The target is a DUF1090 domain-containing protein from Pseudomonas: MGGYANAQQGDTCEEQRAAIMNKIEHASAEGNTHKQSGLETALSYVNRYCSDRVSDKHEDRISRAESEVELRSNQLDAAIETDSPVLIKKYHAKLELALRKLEIAHGSTGQ

Our starting binder is a nanobody of 113 residues: QVQLQESGGGLVQPGGSLRLSCAASGTIKRVNIMGWYRQAPGKERELVASIINDILTIYAESVEGRFTISRDNVKNTLYLQMNSLKPEDTAMYYCRDMRSGSWGQGTQVTVSS

Backbone model:
Amino acid sequence: MGGYANAQQGDTCEEQRAAIMNKIEHASAEGNTHKQSGLETALSYVNRYCSDRVSDKHEDRISRAESEVELRSNQLDAAIETDSPVLIKKYHAKLELALRKLEIAHGSTGQ
Amino acid sequence: QVQLQESGGGLVQPGGSLRLSCAASGTIKRVNIMGWYRQAPGKERELVASIINDILTIYAESVEGRFTISRDNVKNTLYLQMNSLKPEDTAMYYCRDMRSGSWGQGTQVTVSS
């Protein structure tokens, strides 16, 4: 996919967006509205492609892991508040696992 | 409401060591989770190490055995001891309070010959 930007050279989505945005700026400065409109369409395509394939999947995993960390933190807070050794051990273990999942989510690139 | 201030970054040769600090102030929850993240040029920010209170630690595979996270609960200060540094450890390092979501400003670590 990547038909409007050259992804073969290892460019990230951020680099591809920056390259097109620079070209838009030059076209705008030249008053070339046809070229600017075409470049804005290309930017829209790159943003959608990158969001659909890399950013959504990767960011979704991170977001879900962060939500789980907060859930398990709240459960452990409640277990400590009730002074329940069984629940403290349980939710401490679940929080540890949630943090490991978060670390793994950050390490995956989803290229 | 948590405020974070990092320090200790710098330029170091491969194999060297650095110790990062992060002073935290404001409302600290009983279950406290702090983390060190890093962002290398052209890469997304990644979680490098985290700690629950001052006891349970979790590390990214790439730094395990070389980095040590620790926390002084009295001073509310988070530390990252970085040993055996490699060029791929070059990044902006950020402290985060993972309960509030607050970030520090970052401190640059550069590992270069």

The site is a helical surface. Its hydrophobic residues include the target's Leu76, Ile80, Leu95, Leu99 and Leu102, and among them lie acidic ones such as Glu66, Glu70, Asp77 and Glu96. The nanobody meets it with all three CDR loops and part of its framework. Numbering is sequential along each chain, with no antibody scheme.

Every structure and binding effect here is computed, not measured. We compare each variant with its parent, the best design so far.

## Variant 1

I58V+Y59D+R96G+R99V is predicted to bind far worse. In the parent's CDR3, Arg96 pairs with target Glu66, and Arg99 with target Glu70 and Asp77. The variant removes both positive charges, adds a negative one, and has no reliable bound structure. A poorer match to the acidic surface is plausible, though we cannot separate the replacements.

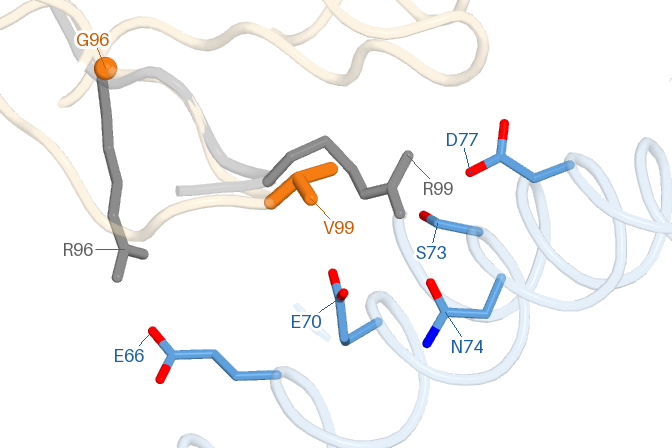
R99V and R96G laid onto the parent's pose near target Glu66, Glu70 and Asp77, with old side chains gray, new ones orange and target residues blue. The close-ups each come from a single predicted structure, whose polar contacts are dashed; the discussion ignores those that don't recur across predictions.

## Variant 2

The calculation strongly disfavors I33L+Y59K+R96Y+R99I and cannot place it with confidence. Binder Ile33 originally rests against target Leu95 and Leu99, and leucine preserves its hydrophobic character. The likelier trouble is in CDR3, where neither tyrosine nor isoleucine can form the arginines' salt bridges.

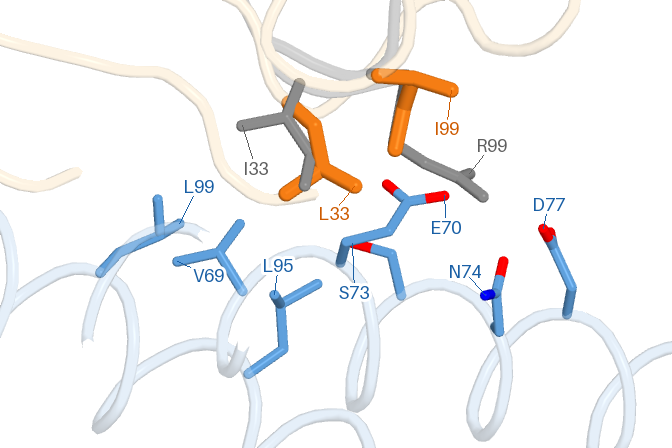
R99I and I33L on the parent's pose, with target Glu70, Asp77, Leu95 and Leu99.

## Variant 3

I52T+I58S+R99T brings a large predicted loss. The parent's Ile52 and Ile58 both lie against target Leu99, and both become smaller and more polar, while binder position 99 loses its charge. No dependable complex emerges, perhaps because hydrophobic contact and charge pairing suffer together.

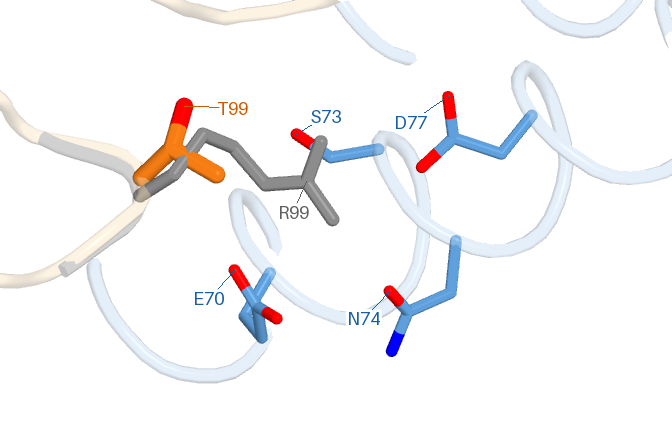
R99T overlaid on the parent's pose beside target Glu70, Ser73, Asn74 and Asp77.

## Variant 4

I33V+S50Y+Y59K is predicted to bind better. Binder Ser50 only grazes target Leu99, whereas Tyr50 rests against it, and binder Val33 still reaches target Leu95 and Leu99. Binder position 59 trades a backbone hydrogen bond to target Arg100 for contact with target Glu96, a suitable neighbor for lysine.

CDR2 also adjusts: its Ile55 gains target Ile80, its Leu56 moves to target Ile88, and its Ile58 leaves target Leu99. Fuller coverage of hydrophobic surface may contribute, but the credit belongs to the set. All three replacements carry forward in the new parent.

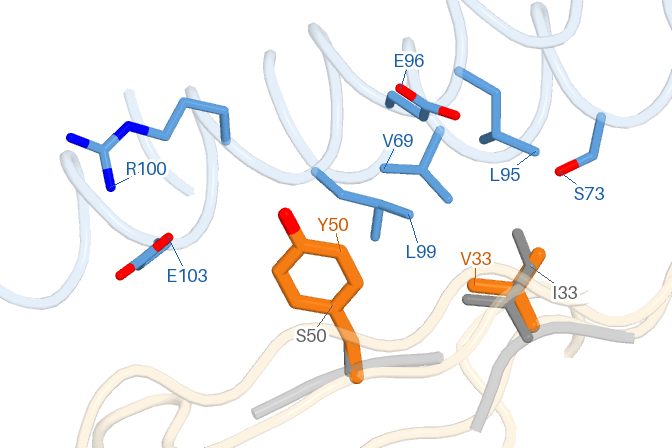
I33V and S50Y, with target Leu95, Glu96 and Leu99.

## Variant 5

V31P+Y50S+R99V is expected to hurt badly. Binder Val31 makes a backbone hydrogen bond to target Asp77, and proline has no amide hydrogen to donate. The binder also gives up its Tyr50 ring and its Arg99 salt bridges, so any of these could explain why no convincing pose is found.

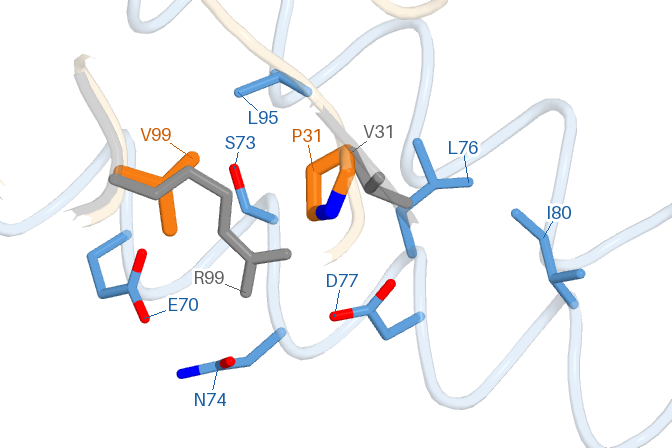
V31P and R99V placed on the parent's pose, near target Glu70, Leu76 and Asp77.

## Variant 6

For R30P+R96Y, the predicted loss is large. Binder position 30 lets go of target Ile80, and binder Tyr96 only brushes target Glu66, where arginine makes a salt bridge. The nanobody shifts, gaining some contacts but losing the hydrogen bonds from its framework Glu44 and Arg45 to target His58 and His106. Replacements in the loops can evidently be felt across the interface.

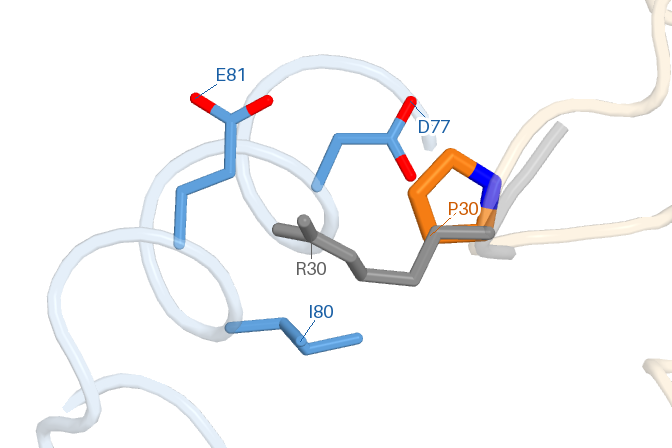
R30P beside target Asp77, Ile80 and Glu81.

## Variant 7

V31T+Y50D+D54T+K59G is strongly disfavored by the calculation. In the parent, Tyr50 covers target Leu99, Asp54 hydrogen-bonds to target His92, and Lys59 meets target Glu96. The variant's placement is uncertain, but burying a carboxylate against a leucine would be costly, which makes Y50D one suspect.

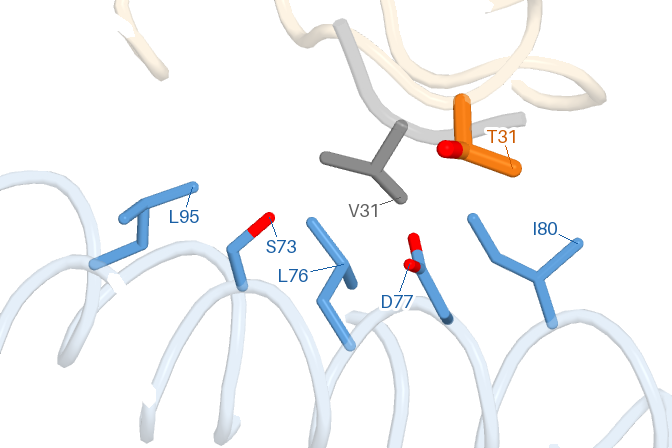
V31T among target Ser73, Leu76, Asp77 and Ile80.

## Variant 8

With Y50Q+R99K, the nanobody is predicted to bind much worse, and no clear pose remains. Lysine keeps the charge of binder Arg99 but lacks the broad guanidinium group suited to engaging target Glu70, Asn74 and Asp77 together. Charge alone may be insufficient, although losing the binder's Tyr50 ring could also account for the result.

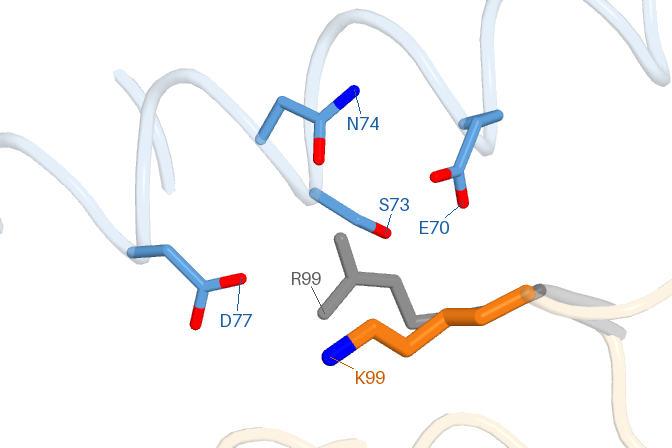
R99K superimposed on the parent's pose, with target Glu70, Asn74 and Asp77.

## Variant 9

V33I+L56I gives a predicted loss. Binder Ile33 touches the same target leucines as valine, while binder position 56 switches from target Ile88 to His92. Hydrogen bonds from binder Arg45 to target His106 and from binder Thr57 to target His92 disappear. Small changes of shape may disturb the wider fit, but the contacts do not tell us which replacement is responsible.

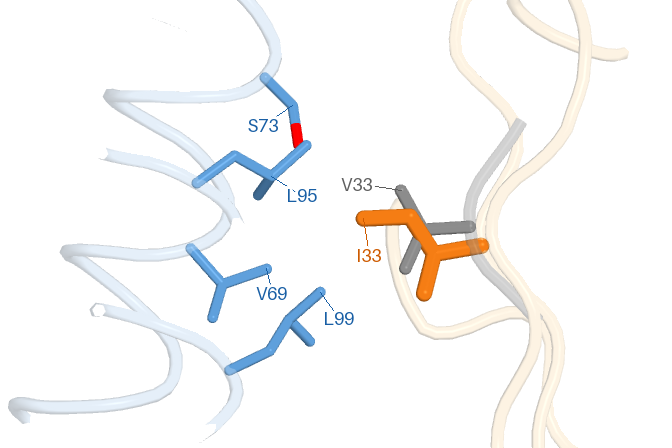
V33I next to target Val69, Leu95 and Leu99.

## Variant 10

The calculation heavily disfavors Y50W+M98I. Binder Trp50 reaches beyond target Leu99 to Leu102 and Glu103, while binder position 98 leaves target Leu99. The pose moves, and the binder's Glu44, Arg45 and Leu47 lose contacts with target His58, His106 and Leu102, respectively. The larger ring may win its local contacts at the framework's expense.

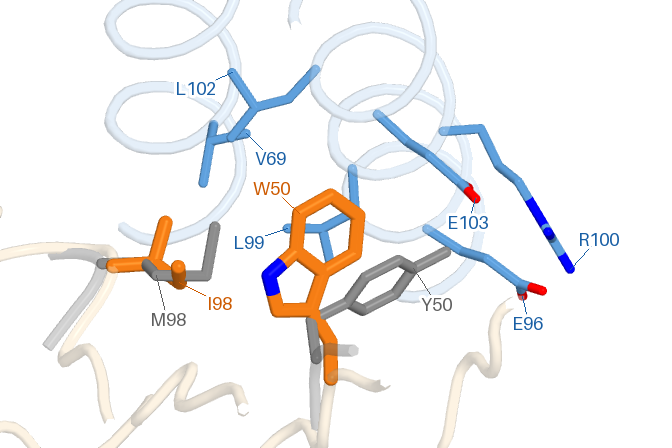
Y50W and M98I, with target Val69, Leu99, Leu102 and Glu103.

## Variant 11

R30Q+D54N+R99D is expected to hurt severely. With no trustworthy structure for it, we reason from the parent, whose Arg30 and Asp54 touch target Ile80 and whose Arg99 bridges target Glu70 and Asp77. An aspartate facing those carboxylates would probably turn attraction into repulsion.

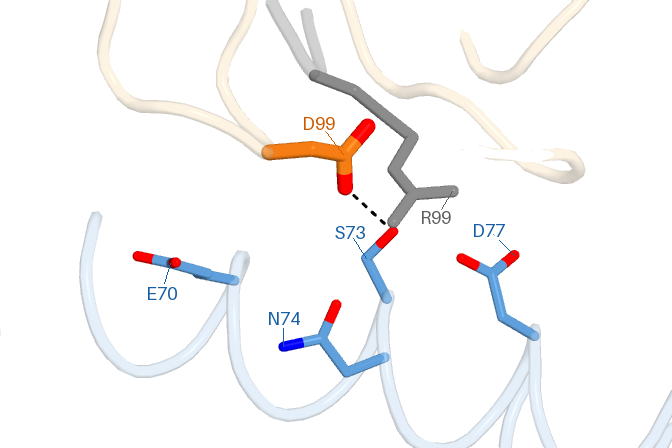
R99D near target Glu70, Ser73, Asn74 and Asp77.

## Variant 12

A large predicted loss follows V31P+D54E+L56M+K59Y. The binder keeps Arg99, yet its position on the target becomes uncertain. Proline again threatens the backbone hydrogen bond to target Asp77, while the CDR2 replacements alter the partners of target His92, Ile88 and Glu96, so the blame may be shared.

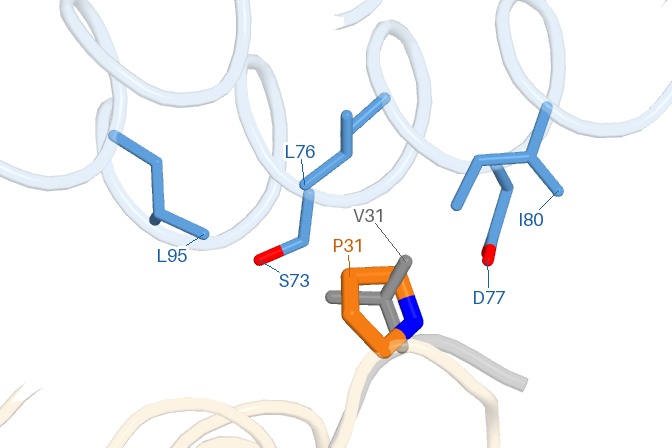
V31P laid onto the parent's pose by target Leu76, Asp77 and Ile80.

## Variant 13

M98L+R99Y is predicted to bind far worse, without a credible bound arrangement. Binder Met98 lies against target Leu99, a role leucine might fill. Tyrosine can donate a hydrogen bond but cannot supply the charge of binder Arg99, which seems the greater cost.

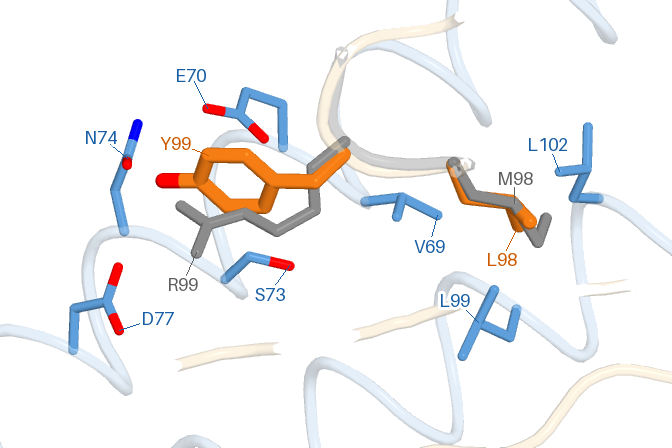
R99Y and M98L on the parent's pose, with target Glu70, Asp77, Leu99 and Leu102.

## Variant 14

Y50M+T57A+K59G+R99S is sharply disfavored by the calculation. Alanine lacks the hydroxyl of binder Thr57, a residue hydrogen-bonded to target His92, and the binder also sheds an aromatic ring and two positive charges. The pose is unresolved, plausibly because CDR2 and CDR3 are disrupted at once.

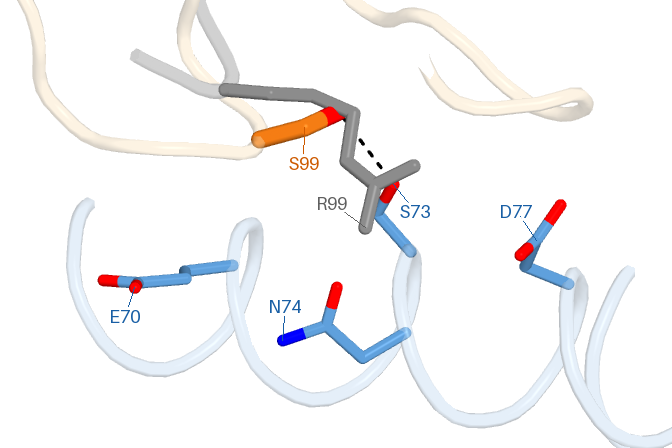
R99S alongside target Glu70, Ser73, Asn74 and Asp77.

## Variant 15

V33N+Y50E produces a steep predicted loss. The parent's Val33 and Tyr50 both contact target Leu99, with the valine also reaching target Leu95. An amide and a carboxylate would have to shed water there without finding polar partners in the leucine side chains. That may be why no well-defined complex appears, even with CDR3 unchanged.

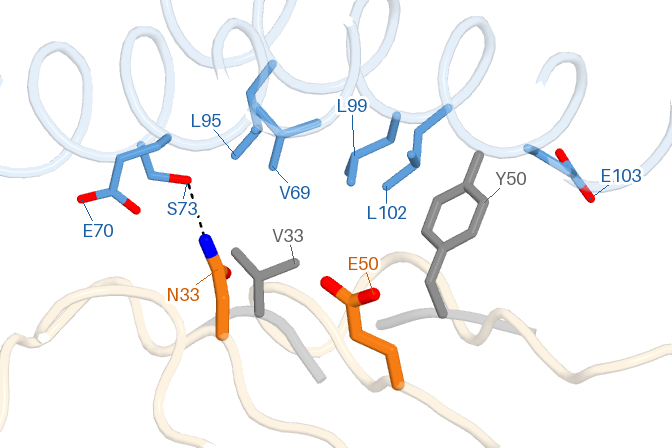
V33N and Y50E, with target Leu95, Leu99, Leu102 and Glu103.

## Variant 16

R30I+D54Y+T57Y+I58T is favored by the calculation. Binder Ile30 keeps contact with target Ile80 and adds Glu81. Binder Tyr54 retains the hydrogen bond to target His92 and the contact with Ile80 while extending to target Leu76. Binder Tyr57 both hydrogen-bonds to that histidine and leans on it.

Binder position 58 has no steady contact before or after, and binder Leu56 loses target Ile88. Better coverage around target Leu76 and Ile80 is a reasonable explanation, though no replacement is isolated. This variant becomes the parent.

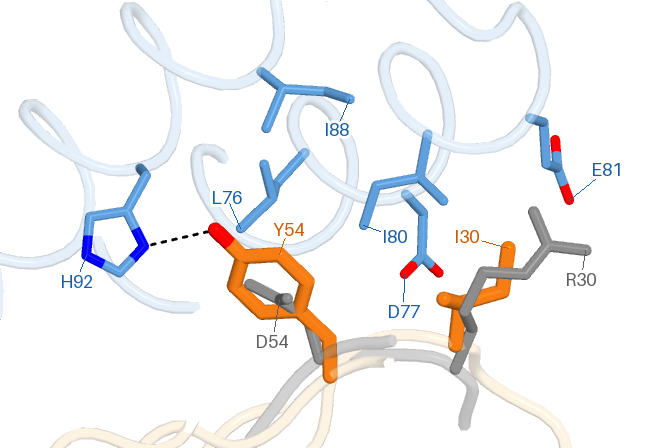
D54Y and R30I around target Leu76, Ile80, Glu81 and His92.

## Variant 17

Y57T+M98I yields a predicted gain and becomes the next parent. Back as threonine, binder position 57 hardly reaches target His92, while binder position 98 moves from target Leu99 to Leu102. The branched isoleucine may fit well there, but the contacts alone do not explain the gain. Recall that M98I accompanies a large predicted loss when paired with Y50W, so its companions seem to matter.

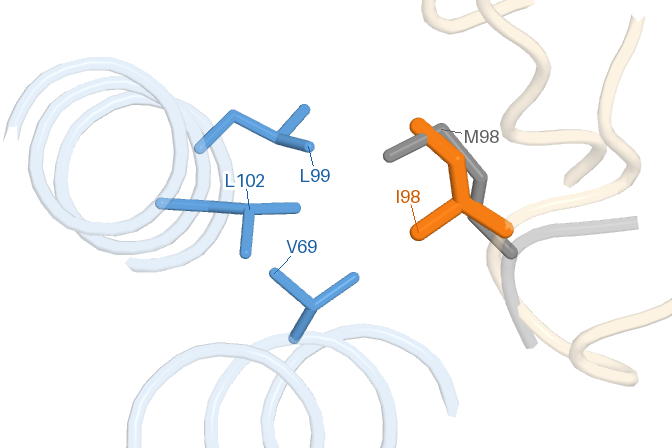
M98I with target Val69, Leu99 and Leu102.

## Variant 18

K29R+I30S+Y50F+Y54A is predicted to bind much worse. Binder Arg29 gains a salt bridge to target Asp77, and binder Phe50 extends to target Leu102, Glu103 and His106. However, binder Ser30 loses target Ile80 and Glu81, and binder Ala54 keeps only target Leu76. The framework contacts lost in variant 10 vanish here too. The new interactions apparently cannot repay these losses, and the parent stays.

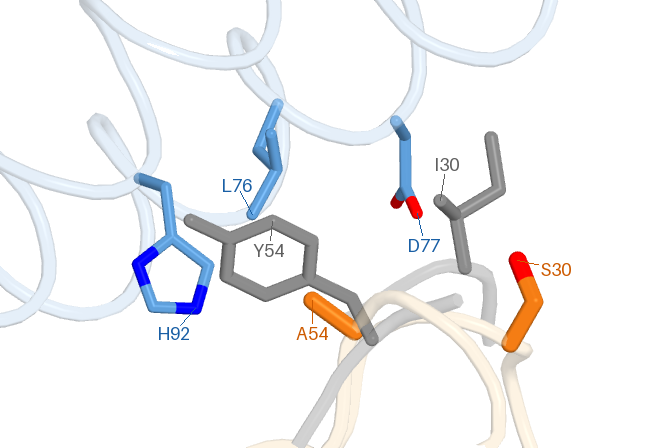
Y54A and I30S, with the parent laid onto the new pose, near target Leu76, Asp77 and His92.

## What the target wants

The best design is variant 17, which is predicted to bind far better than the start and has a confidently modelled interface. It carries R30I+I33V+S50Y+D54Y+I58T+Y59K+M98I.

Here is its sequence: QVQLQESGGGLVQPGGSLRLSCAASGTIKIVNVMGWYRQAPGKERELVAYIINYILTTKAESVEGRFTISRDNVKNTLYLQMNSLKPEDTAMYYCRDIRSGSWGQGTQVTVSS

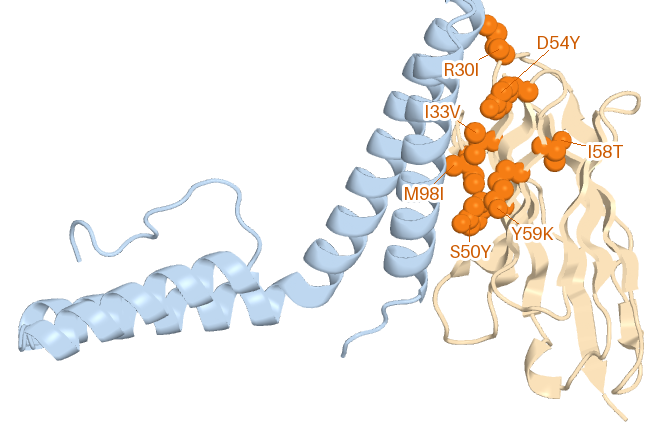
The whole final complex, with the target pale blue, the binder pale orange and side chains that differ from the start as orange spheres.

The predictions favor a binder that answers the target's acids with arginine: Arg96 for target Glu66, and Arg99 for target Glu70, Asp77 and nearby Asn74. Every variant replacing either is strongly disfavored, although each also carries other replacements. Binder Lys59 sits by target Glu96, and binder Val31 offers its backbone to target Asp77.

Over the hydrophobic surface, they favor nonpolar and aromatic side chains of suitable size. Binder Val33, Tyr50 and Ile52 gather on target Leu99, binder Ile98 meets target Leu102, and binder Ile30, Tyr54 and Ile55 cover target Ile80, with that tyrosine also hydrogen-bonding to target His92. The framework's Tyr37, Glu44, Arg45 and Leu47 complete the interface around target His58, Leu102 and His106.

The predictions argue against proline at binder positions 30 and 31, acidic or amide side chains facing target Leu99, and trimming binder Ile30 and Tyr54 together. They favor keeping tyrosine at binder position 50, and adding loop contacts in ways that leave the framework in place.